Side-chain swaps in a nanobody against TsaE

The surface that this nanobody covered on TsaE, a tRNA threonylcarbamoyladenosine biosynthesis protein from unclassified Spirochaetota, took in the N-terminal segment, a helix and the loop after it, and nearby strand and loop residues from the C-terminal region. Every structure and outcome described here was predicted by computation, and none was measured in an experiment.

Target sequence: MISEDMNKQSMIVHTPEQTIEIGKEFGSKLRGGEVVLLIGVLGCGKTTFAKGVGEALGIKEDILSPSFSIMNVYEGEKLELYHFDFYRLDDETEIDDLLSEYIYLPDSVTLIEWGEKVKNLIDKYIEISFVINDGERLIEIDTRCWSETLY

Starting nanobody sequence: EVQLQASGGGFVQPGGSLRLSCAASGSSISSYAVGWFRQAPGKEREFVSAILRSPGAISYYADSVKGRFTISRDNSKNTVYLQMNSLRAEDTATYYCAPYDFVRFRPEYDYWGQGTQVTVSS

Backbone model:
């Protein structure tokens, strides 16, 4: 038994293919009900990571950023994927209204690009940060706000 | 279902090196992310290092071992290795390997198997 929760891990990536592979590994462990916040500047790898998650879920469609539609829905082999992008939306009430029907559902996973915008609205999530530091790209997974009892 | 067995521990002086092995049976180790964990006497078990599935073989480390430990995979021998260099007294522990749940930062199964003892003392 692990005596304290490991709740944060950081990985250096050098290529978009490595970002996809991390997304695939992450996606292969999803069980349903997870809410995942993707946090980082434009072009940092959020949608590339989401493509990896989609591959792990058996989604055959291309995973594209839903920046205009706000949300895309994809059907995987066992889980549905709700993919939000709040880049263009700042109104917390509108975000809450859009999001509330699509989180914590047992047969789905919710990925939220620009997920820092929802931290005042929800308190249970897996946080994935995409950081550029001294020319290196880091992917940081933080589970401090996630509880396994939800699924 | 994969079964993993840790081996290769021993006694070593501070500054020394050891290589631990995590050998798989029952299925191919290439199908699993693998994690190393350790437990010192009187302390709780902690994460050491993990390696993701092939291809890519992306690996990562607890801060306390970064730069000193290297995890690697040899699929032809169905084994994951942990090369431990610049060993310190605080690295003394029983080391375990397990199929790793990358989302939950814990073993995939509630089974640890036998560990391998590493003792670093002057």
């Amino acid at each position: 038994m692990i005596s304290e929760d490991m709740n944060k891990q950081s990985m250096i990536v050098h290529t978009p293919e490595q970002t996809i592979e991390i997304g695939k590994e992450f996606g292969s462990k999803l069980r349903g009900g997870e809410v995942v916040l993707l946090i980082g500047v434009l072009g940092c790898g959020k949608t590339t990571f989401a493509k990896g998650v989609g591959e792990a879920l058996g989604i055959k469609e291309d995973i594209l950023s839903p920046s205009f539609s706000i949300m895309n829905v994809y059907e995987g082999e066992k889980l549905e994927l709700y993919h939000f992008d709040f880049y263009r939306l700042d109104d917390e009430t509108e975000i809450d209204d859009l999001l509330s029907e699509y989180i914590y559902l047992p047969d789905s996973v919710t990925l939220i690009e620009w997920g820092e915008k929802v931290k005042n609205l929800i308190d249970k999530y897996i946080e994935i940060s995409f950081v550029i530091n001294d020319g290196e790209r880091l992917i940081e997974i933080d589970t401090r706000c996630w509880s396994e009892t939800l699924y | 279902e994969v079964q993993l067995q840790a081996s290769g521990g021993g006694f070593v002086q501070p500054g020394g090196s050891l290589r631990l092995s995590c050998a798989a049976s029952g299925s191919s180790i290439s199908s699993y992310a693998v994690g190393w964990f350790r437990q010192a006497p009187g302390k709780e078990r902690e994460f050491v290092s993990a390696i993701l599935r092939s291809p890519g073989a992306i690996s990562y480390y607890a801060d306390s071992v970064k730069g000193r430990f290297t995890i690697s995979r040899d699929n032809s021998k169905n084994t994951v290795y942990l090369q431990m260099n610049s060993l310190r007294a605080e690295d003394t522990a029983t080391y375990y390997c397990a199929p790793y749940d990358f989302v939950r930062f814990r073993p995939e199964y509630d089974y640890w198997g036998q560990g391998t003892q590493v003792t670093v003392s002057s």

Residues are numbered sequentially along each chain, without an antibody numbering scheme. In the starting model, the binder's CDR2 lay against the target helix around Q18, I22 and E25, while CDR3 reached the target's nonpolar M11, F26 and I141 and its charged K29, R31, E34 and E148. Each variant was compared with the reference, the best design up to that point, which was initially the starting nanobody.

The swap F105→L in CDR3 came out ahead in the prediction. The phenylalanine had rested against target M6, N7, K8, Q9, I141 and T143, and leucine kept all of these except M6. Binder F37 now met M6 and binder R53 packed against target E25, while a hydrogen bond from binder Y100 to target Q9 disappeared. A smaller nonpolar side chain apparently filled this site well enough without a ring. The variant became the reference.

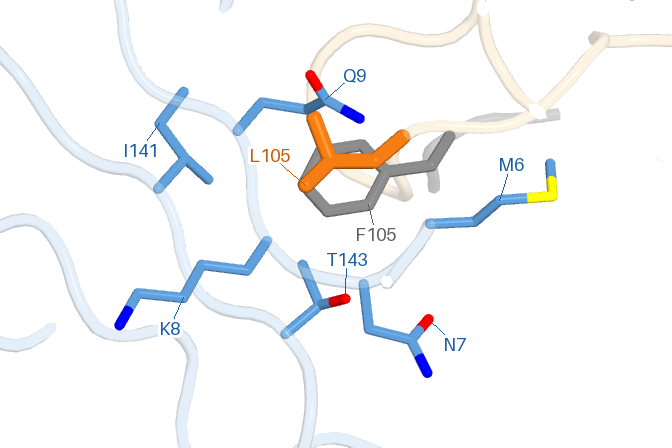
F105→L beside target M6, N7, K8, Q9, I141 and T143, with the old side chain gray, the new one orange and target residues blue. The close-ups each come from a single predicted structure, whose polar contacts are dashed; the text follows the consensus of the predictions, so the two can differ.

With F102→H, also in CDR3, predicted affinity was far lower. The phenylalanine had sat among target M11, I22, E25, F26 and I141, whereas the histidine variant could not be placed reliably on the target. A polar ring probably suited this largely hydrophobic patch poorly, since burying its nitrogens without hydrogen-bond partners is costly. The reference kept F102.

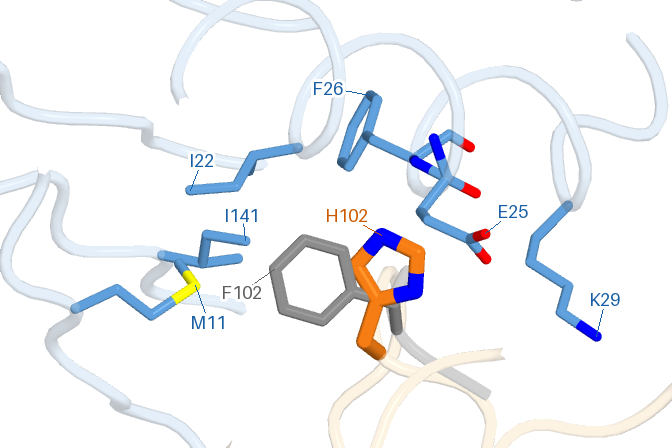
F102→H among target M11, I22, E25, F26, K29 and I141.

The predicted effect of Y109→N in CDR3 was positive. Neither tyrosine nor asparagine made a lasting contact with the target, so the contacts did not explain the gain. N109 joined L105 in the reference.

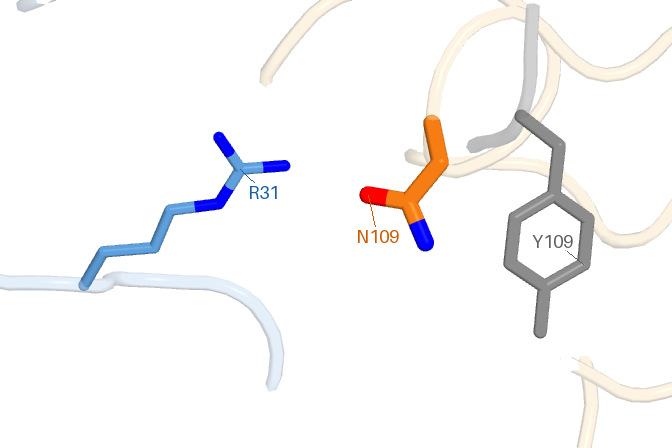
Y109→N with target R31, the old binder superimposed on the new pose.

In CDR2, L52→F left predicted affinity about the same. Leucine had touched E25 on the target helix. Phenylalanine reached I22 as well, and binder E108 gained packing against target K29. The added contact brought no clear benefit, and L52 stayed.

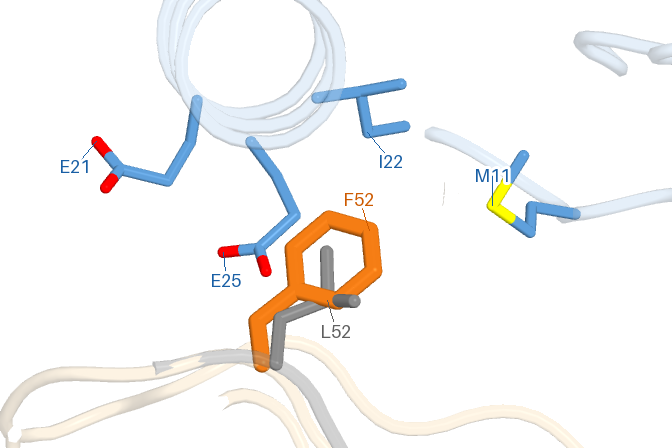
L52→F near target M11, E21, I22 and E25.

The CDR3 variant R106→Y came out far behind in the prediction. Arginine had formed a salt bridge with target E148, and with tyrosine the model gave no dependable binding arrangement. A neutral ring cannot replace a positive charge, which suggested that this ion pair helped hold the loop in place. The swap was dropped.

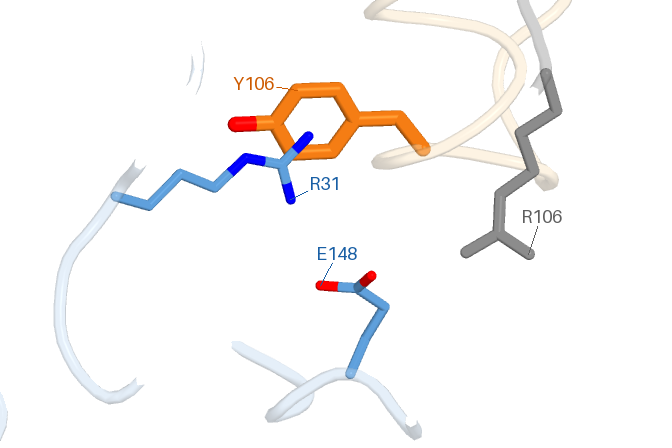
R106→Y with target R31 and E148, the variant superimposed on the earlier design's pose.

Predicted affinity was lower for R104→K in the same loop. Arginine had formed salt bridges with target E34 and E148, hydrogen-bonded to the backbone of K29, and lain against R31 and E148. Lysine lost these contacts but remained near the like charge of R31. New contacts from binder D101 to target K29 and from binder R106 to target I2 and N7 did not compensate. Charge alone seemed insufficient, perhaps because arginine's broad guanidinium group can engage several partners at once. R104 was retained.

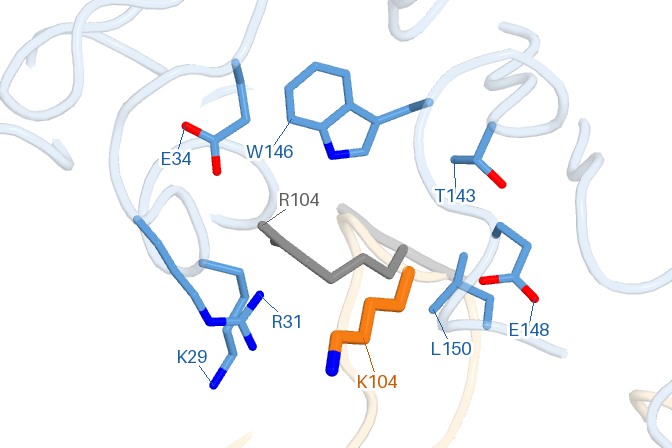
R104→K among target residues including K29, R31, E34 and E148.

The CDR2 swap I58→A had a large negative predicted effect. Isoleucine had lain against Q18 and I22 on the target helix, while alanine only grazed target M11 and I22. A methyl group was probably too short to preserve the packing, and the reference kept I58.

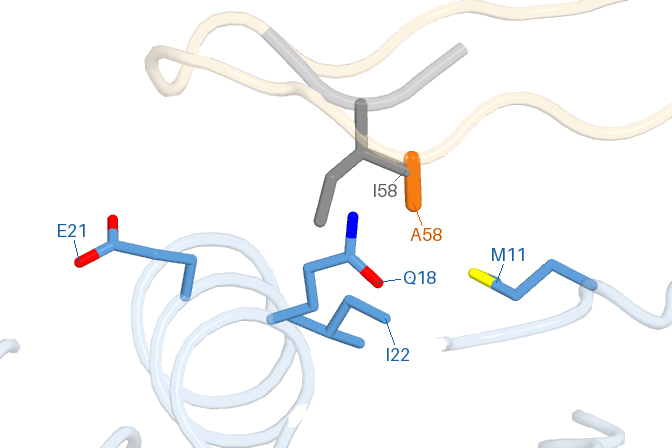
I58→A beside target M11, Q18, E21 and I22.

In CDR3, F102→L came out far ahead in the prediction. Leucine kept the contacts with target M11, E25, F26 and I141 and gave up I22. Binder D101 gained packing against target K29, although binder R53 also came near that lysine's like charge. The contacts alone did not account for so large a gain, but leucine may have fitted the hydrophobic patch more comfortably than a rigid ring. L102 entered the reference alongside L105 and N109.

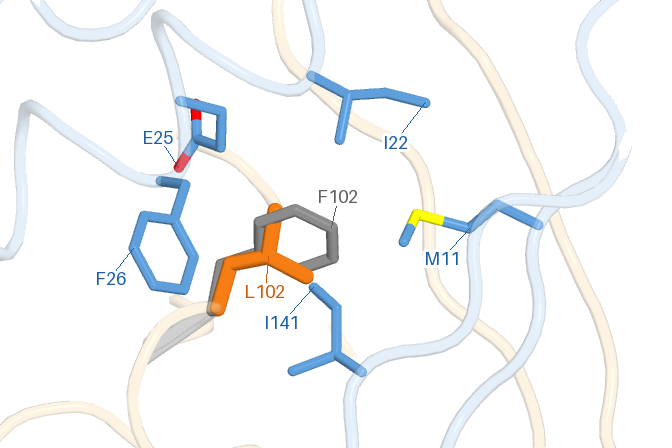
F102→L among target M11, I22, E25, F26 and I141.

For L105→N, the predicted effect was negative. Leucine had packed against target N7, K8, Q9, I141 and T143. Asparagine touched M6 and Q9 and hydrogen-bonded to the M6 backbone. Binder Y100 regained its hydrogen bond to target Q9, but binder V103 and W112 lost target L30 and M6, respectively. The new polar bonds apparently did not repay the lost packing, so L105 stayed.

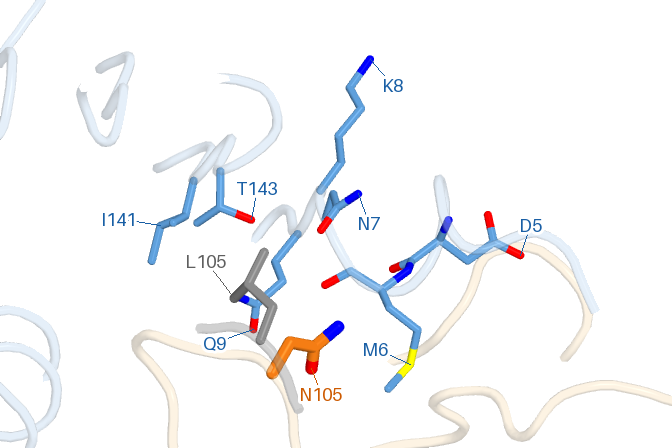
L105→N with target D5, M6, N7, K8, Q9, I141 and T143.

Predicted affinity was far lower with L105→I. In place of leucine's fit between the target's N7 to Q9 stretch and I141 and T143, no trustworthy placement of the binder emerged. The two side chains match in size and are similarly hydrophobic, so shape was the likely cause: isoleucine branches next to the backbone, where it may have crowded the loop. The reference was unchanged.

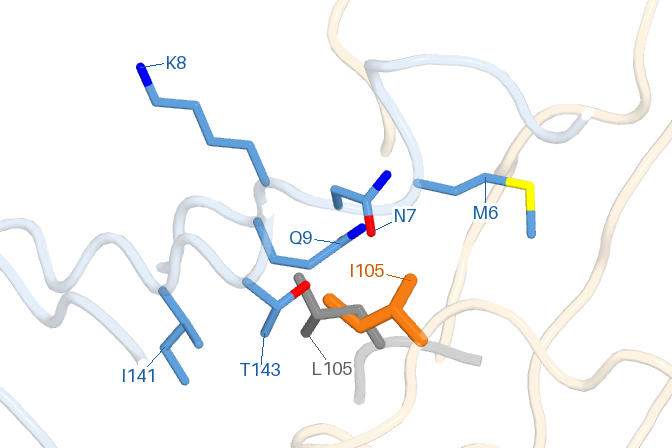
L105→I beside target M6, N7, K8, Q9, I141 and T143.

The CDR2 variant L52→I came out roughly level in the prediction. In the current reference, leucine touched target I22 and E25, and isoleucine added E21. As with phenylalanine, wider contact made little difference, suggesting a position tolerant of different nonpolar shapes. The swap was not carried forward.

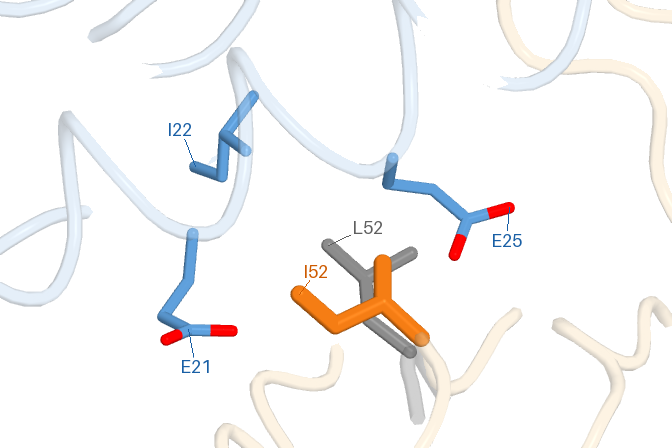
L52→I next to target E21, I22 and E25.

The predicted effect of E108→D in CDR3 was about neutral. Glutamate had both packed against target K29 and formed a salt bridge with it, and the shorter aspartate kept only the salt bridge. Side-chain length seemed to matter little while the charges still paired. E108 remained.

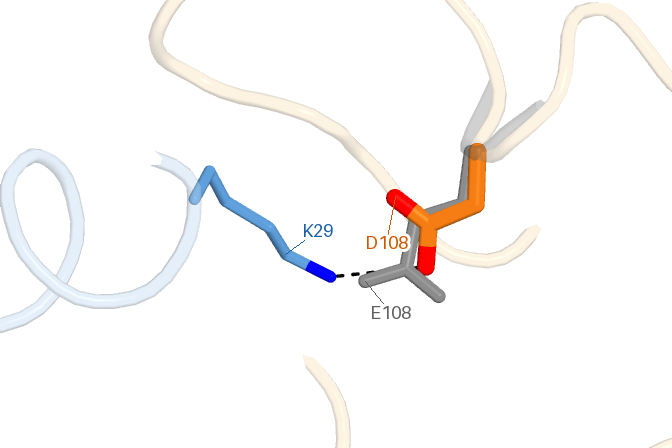
E108→D next to target K29.

The swap L105→M came out behind in the prediction. Methionine kept all of leucine's target neighbors and added M6, and binder R45 gained a backbone hydrogen bond with target M1. However, binder L102 lost its contact with target M11. The longer, more flexible chain may have been costlier to fix in place or may have disturbed nearby packing. Leucine was kept.

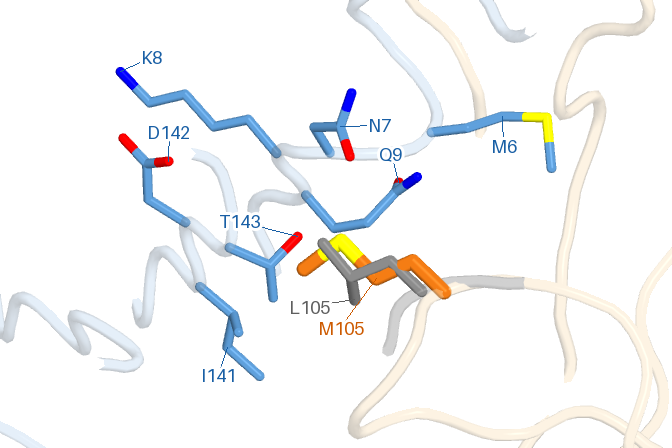
L105→M among target residues including M6, N7, K8, Q9, I141 and T143.

With Y100→M in CDR3, predicted affinity was essentially unchanged. Both side chains only brushed target Q9, E25 and K29. Binder Y60 and the backbone of binder L105 gained hydrogen bonds to Q9, while binder E44 and L102 lost packing against target M1 and M11, respectively. These changes may have offset one another, and Y100 stayed.

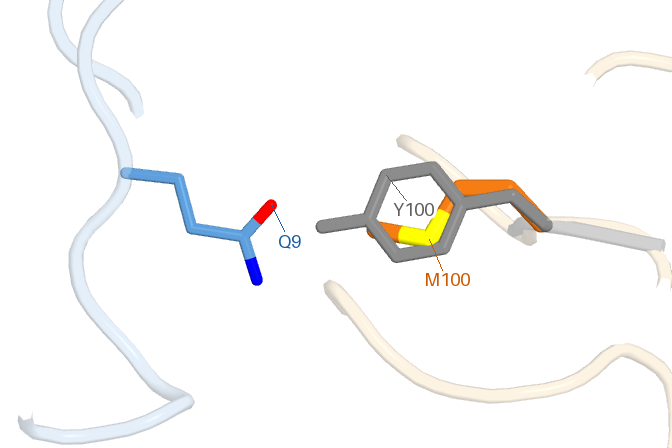
Y100→M near target Q9.

The variant L102→Y had a strongly negative predicted effect. Leucine had nestled against target M11, E25, F26 and I141, but tyrosine left the binder without a reliable position. Since phenylalanine had been accommodated here, the added hydroxyl was the likely problem, through its bulk or, as with histidine, its polarity. The reference kept L102.

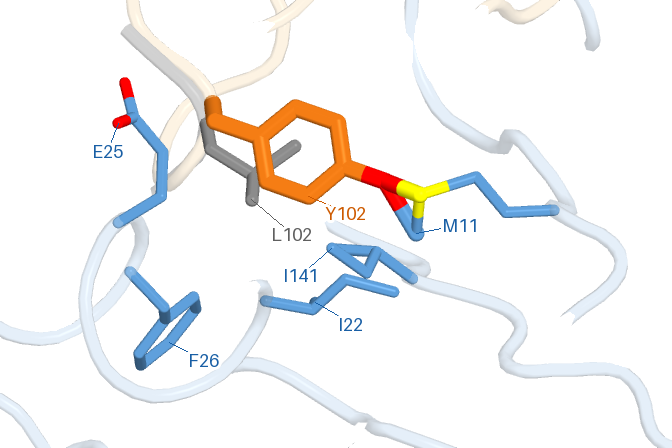
L102→Y among target M11, I22, E25, F26 and I141.

Predicted affinity was lower after Y100→V. Tyrosine's light contact with target Q9, E25 and K29 gave way to no persistent contact. Binder Y60 gained a hydrogen bond to Q9 and binder R53 moved away from K29, but binder D101 lost its salt bridge with target R31 and binder E44 its packing against target M1. Short, branched valine may have supported the loop less well than tyrosine or methionine. It was not adopted.

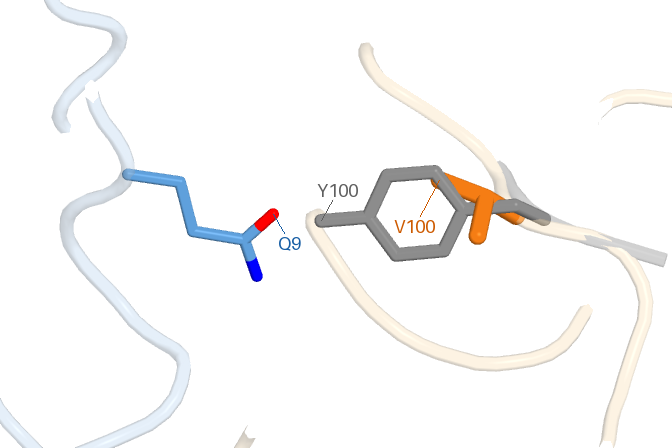
Y100→V near target Q9.

The swap Y100→K came out far behind in the prediction. The binder shifted on the target, and lysine made only glancing contact with target L121 instead of Q9, E25 and K29. Binder R53 lost its hydrogen bond to target S28 and its proximity to K29, and the salt bridge from binder D101 to target R31 broke. A positive charge may have been unwelcome near target K29, even at a position with so little direct contact. Y100 was retained.

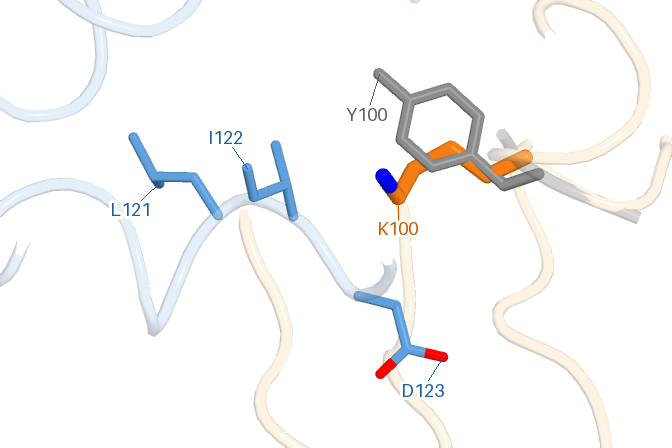
Y100→K with target L121, I122 and D123, the old binder superimposed on the new pose.

For L105→G, predicted affinity was far lower. Glycine only skimmed target M6 and Q9, giving up leucine's packing against N7, K8, I141 and T143. Binder Y60, Y100 and the L102 backbone gained hydrogen bonds to target Q9, but binder E44, F47 and W112 lost packing against target M1, Q9 and M6, respectively. Removing the side chain probably left a gap and loosened the loop. The reference stood.

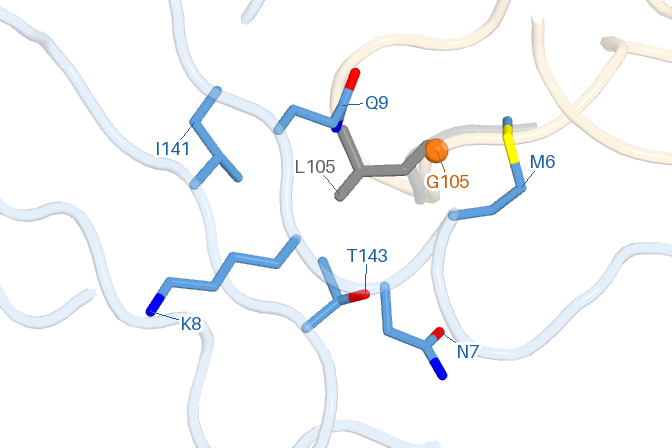
L105→G beside target M6, N7, K8, Q9, I141 and T143.

The best design overall carried F102→L/F105→L/Y109→N. It came out far ahead of the starting nanobody in the prediction, and its interface was modelled with confidence.

Final nanobody sequence: EVQLQASGGGFVQPGGSLRLSCAASGSSISSYAVGWFRQAPGKEREFVSAILRSPGAISYYADSVKGRFTISRDNSKNTVYLQMNSLRAEDTATYYCAPYDLVRLRPENDYWGQGTQVTVSS

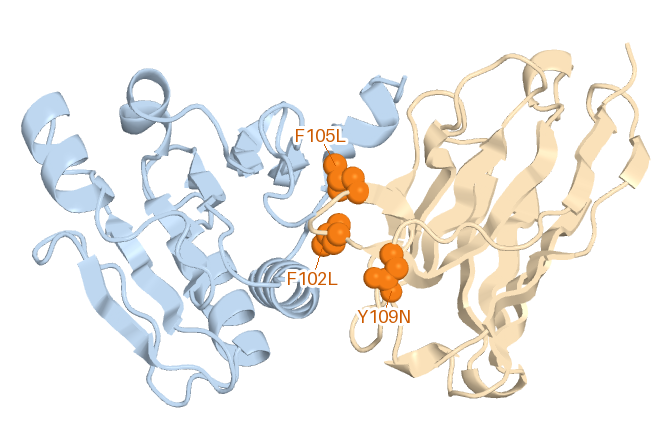
The whole final complex, with the target pale blue, the binder pale orange and the side chains of F102→L/F105→L/Y109→N as orange spheres.

Against this surface of TsaE, the predictions favored leucine at binder positions 102 and 105, the first against target M11, F26 and I141 and the second between the target's N7 to Q9 stretch and I141 and T143. Around them, they favored arginine at binder 104 and 106, facing the acidic patch of target E34 and E148, and the nonpolar bulk of binder I58 against the target helix. Binder position 52 accepted leucine, isoleucine or phenylalanine, 108 either acidic residue, and 100 tyrosine or methionine. Asparagine was preferred to tyrosine at 109 for no visible reason.

The binder swaps that the predictions disfavored were polar rings at 102, isoleucine, methionine, asparagine or glycine at 105, lysine at 104, tyrosine at 106, alanine at 58, and valine or lysine at 100. Extra contacts did not reliably raise predicted affinity. What the predictions favored was a hydrophobic center of the proper shape, with the arginine salt bridges beside it intact.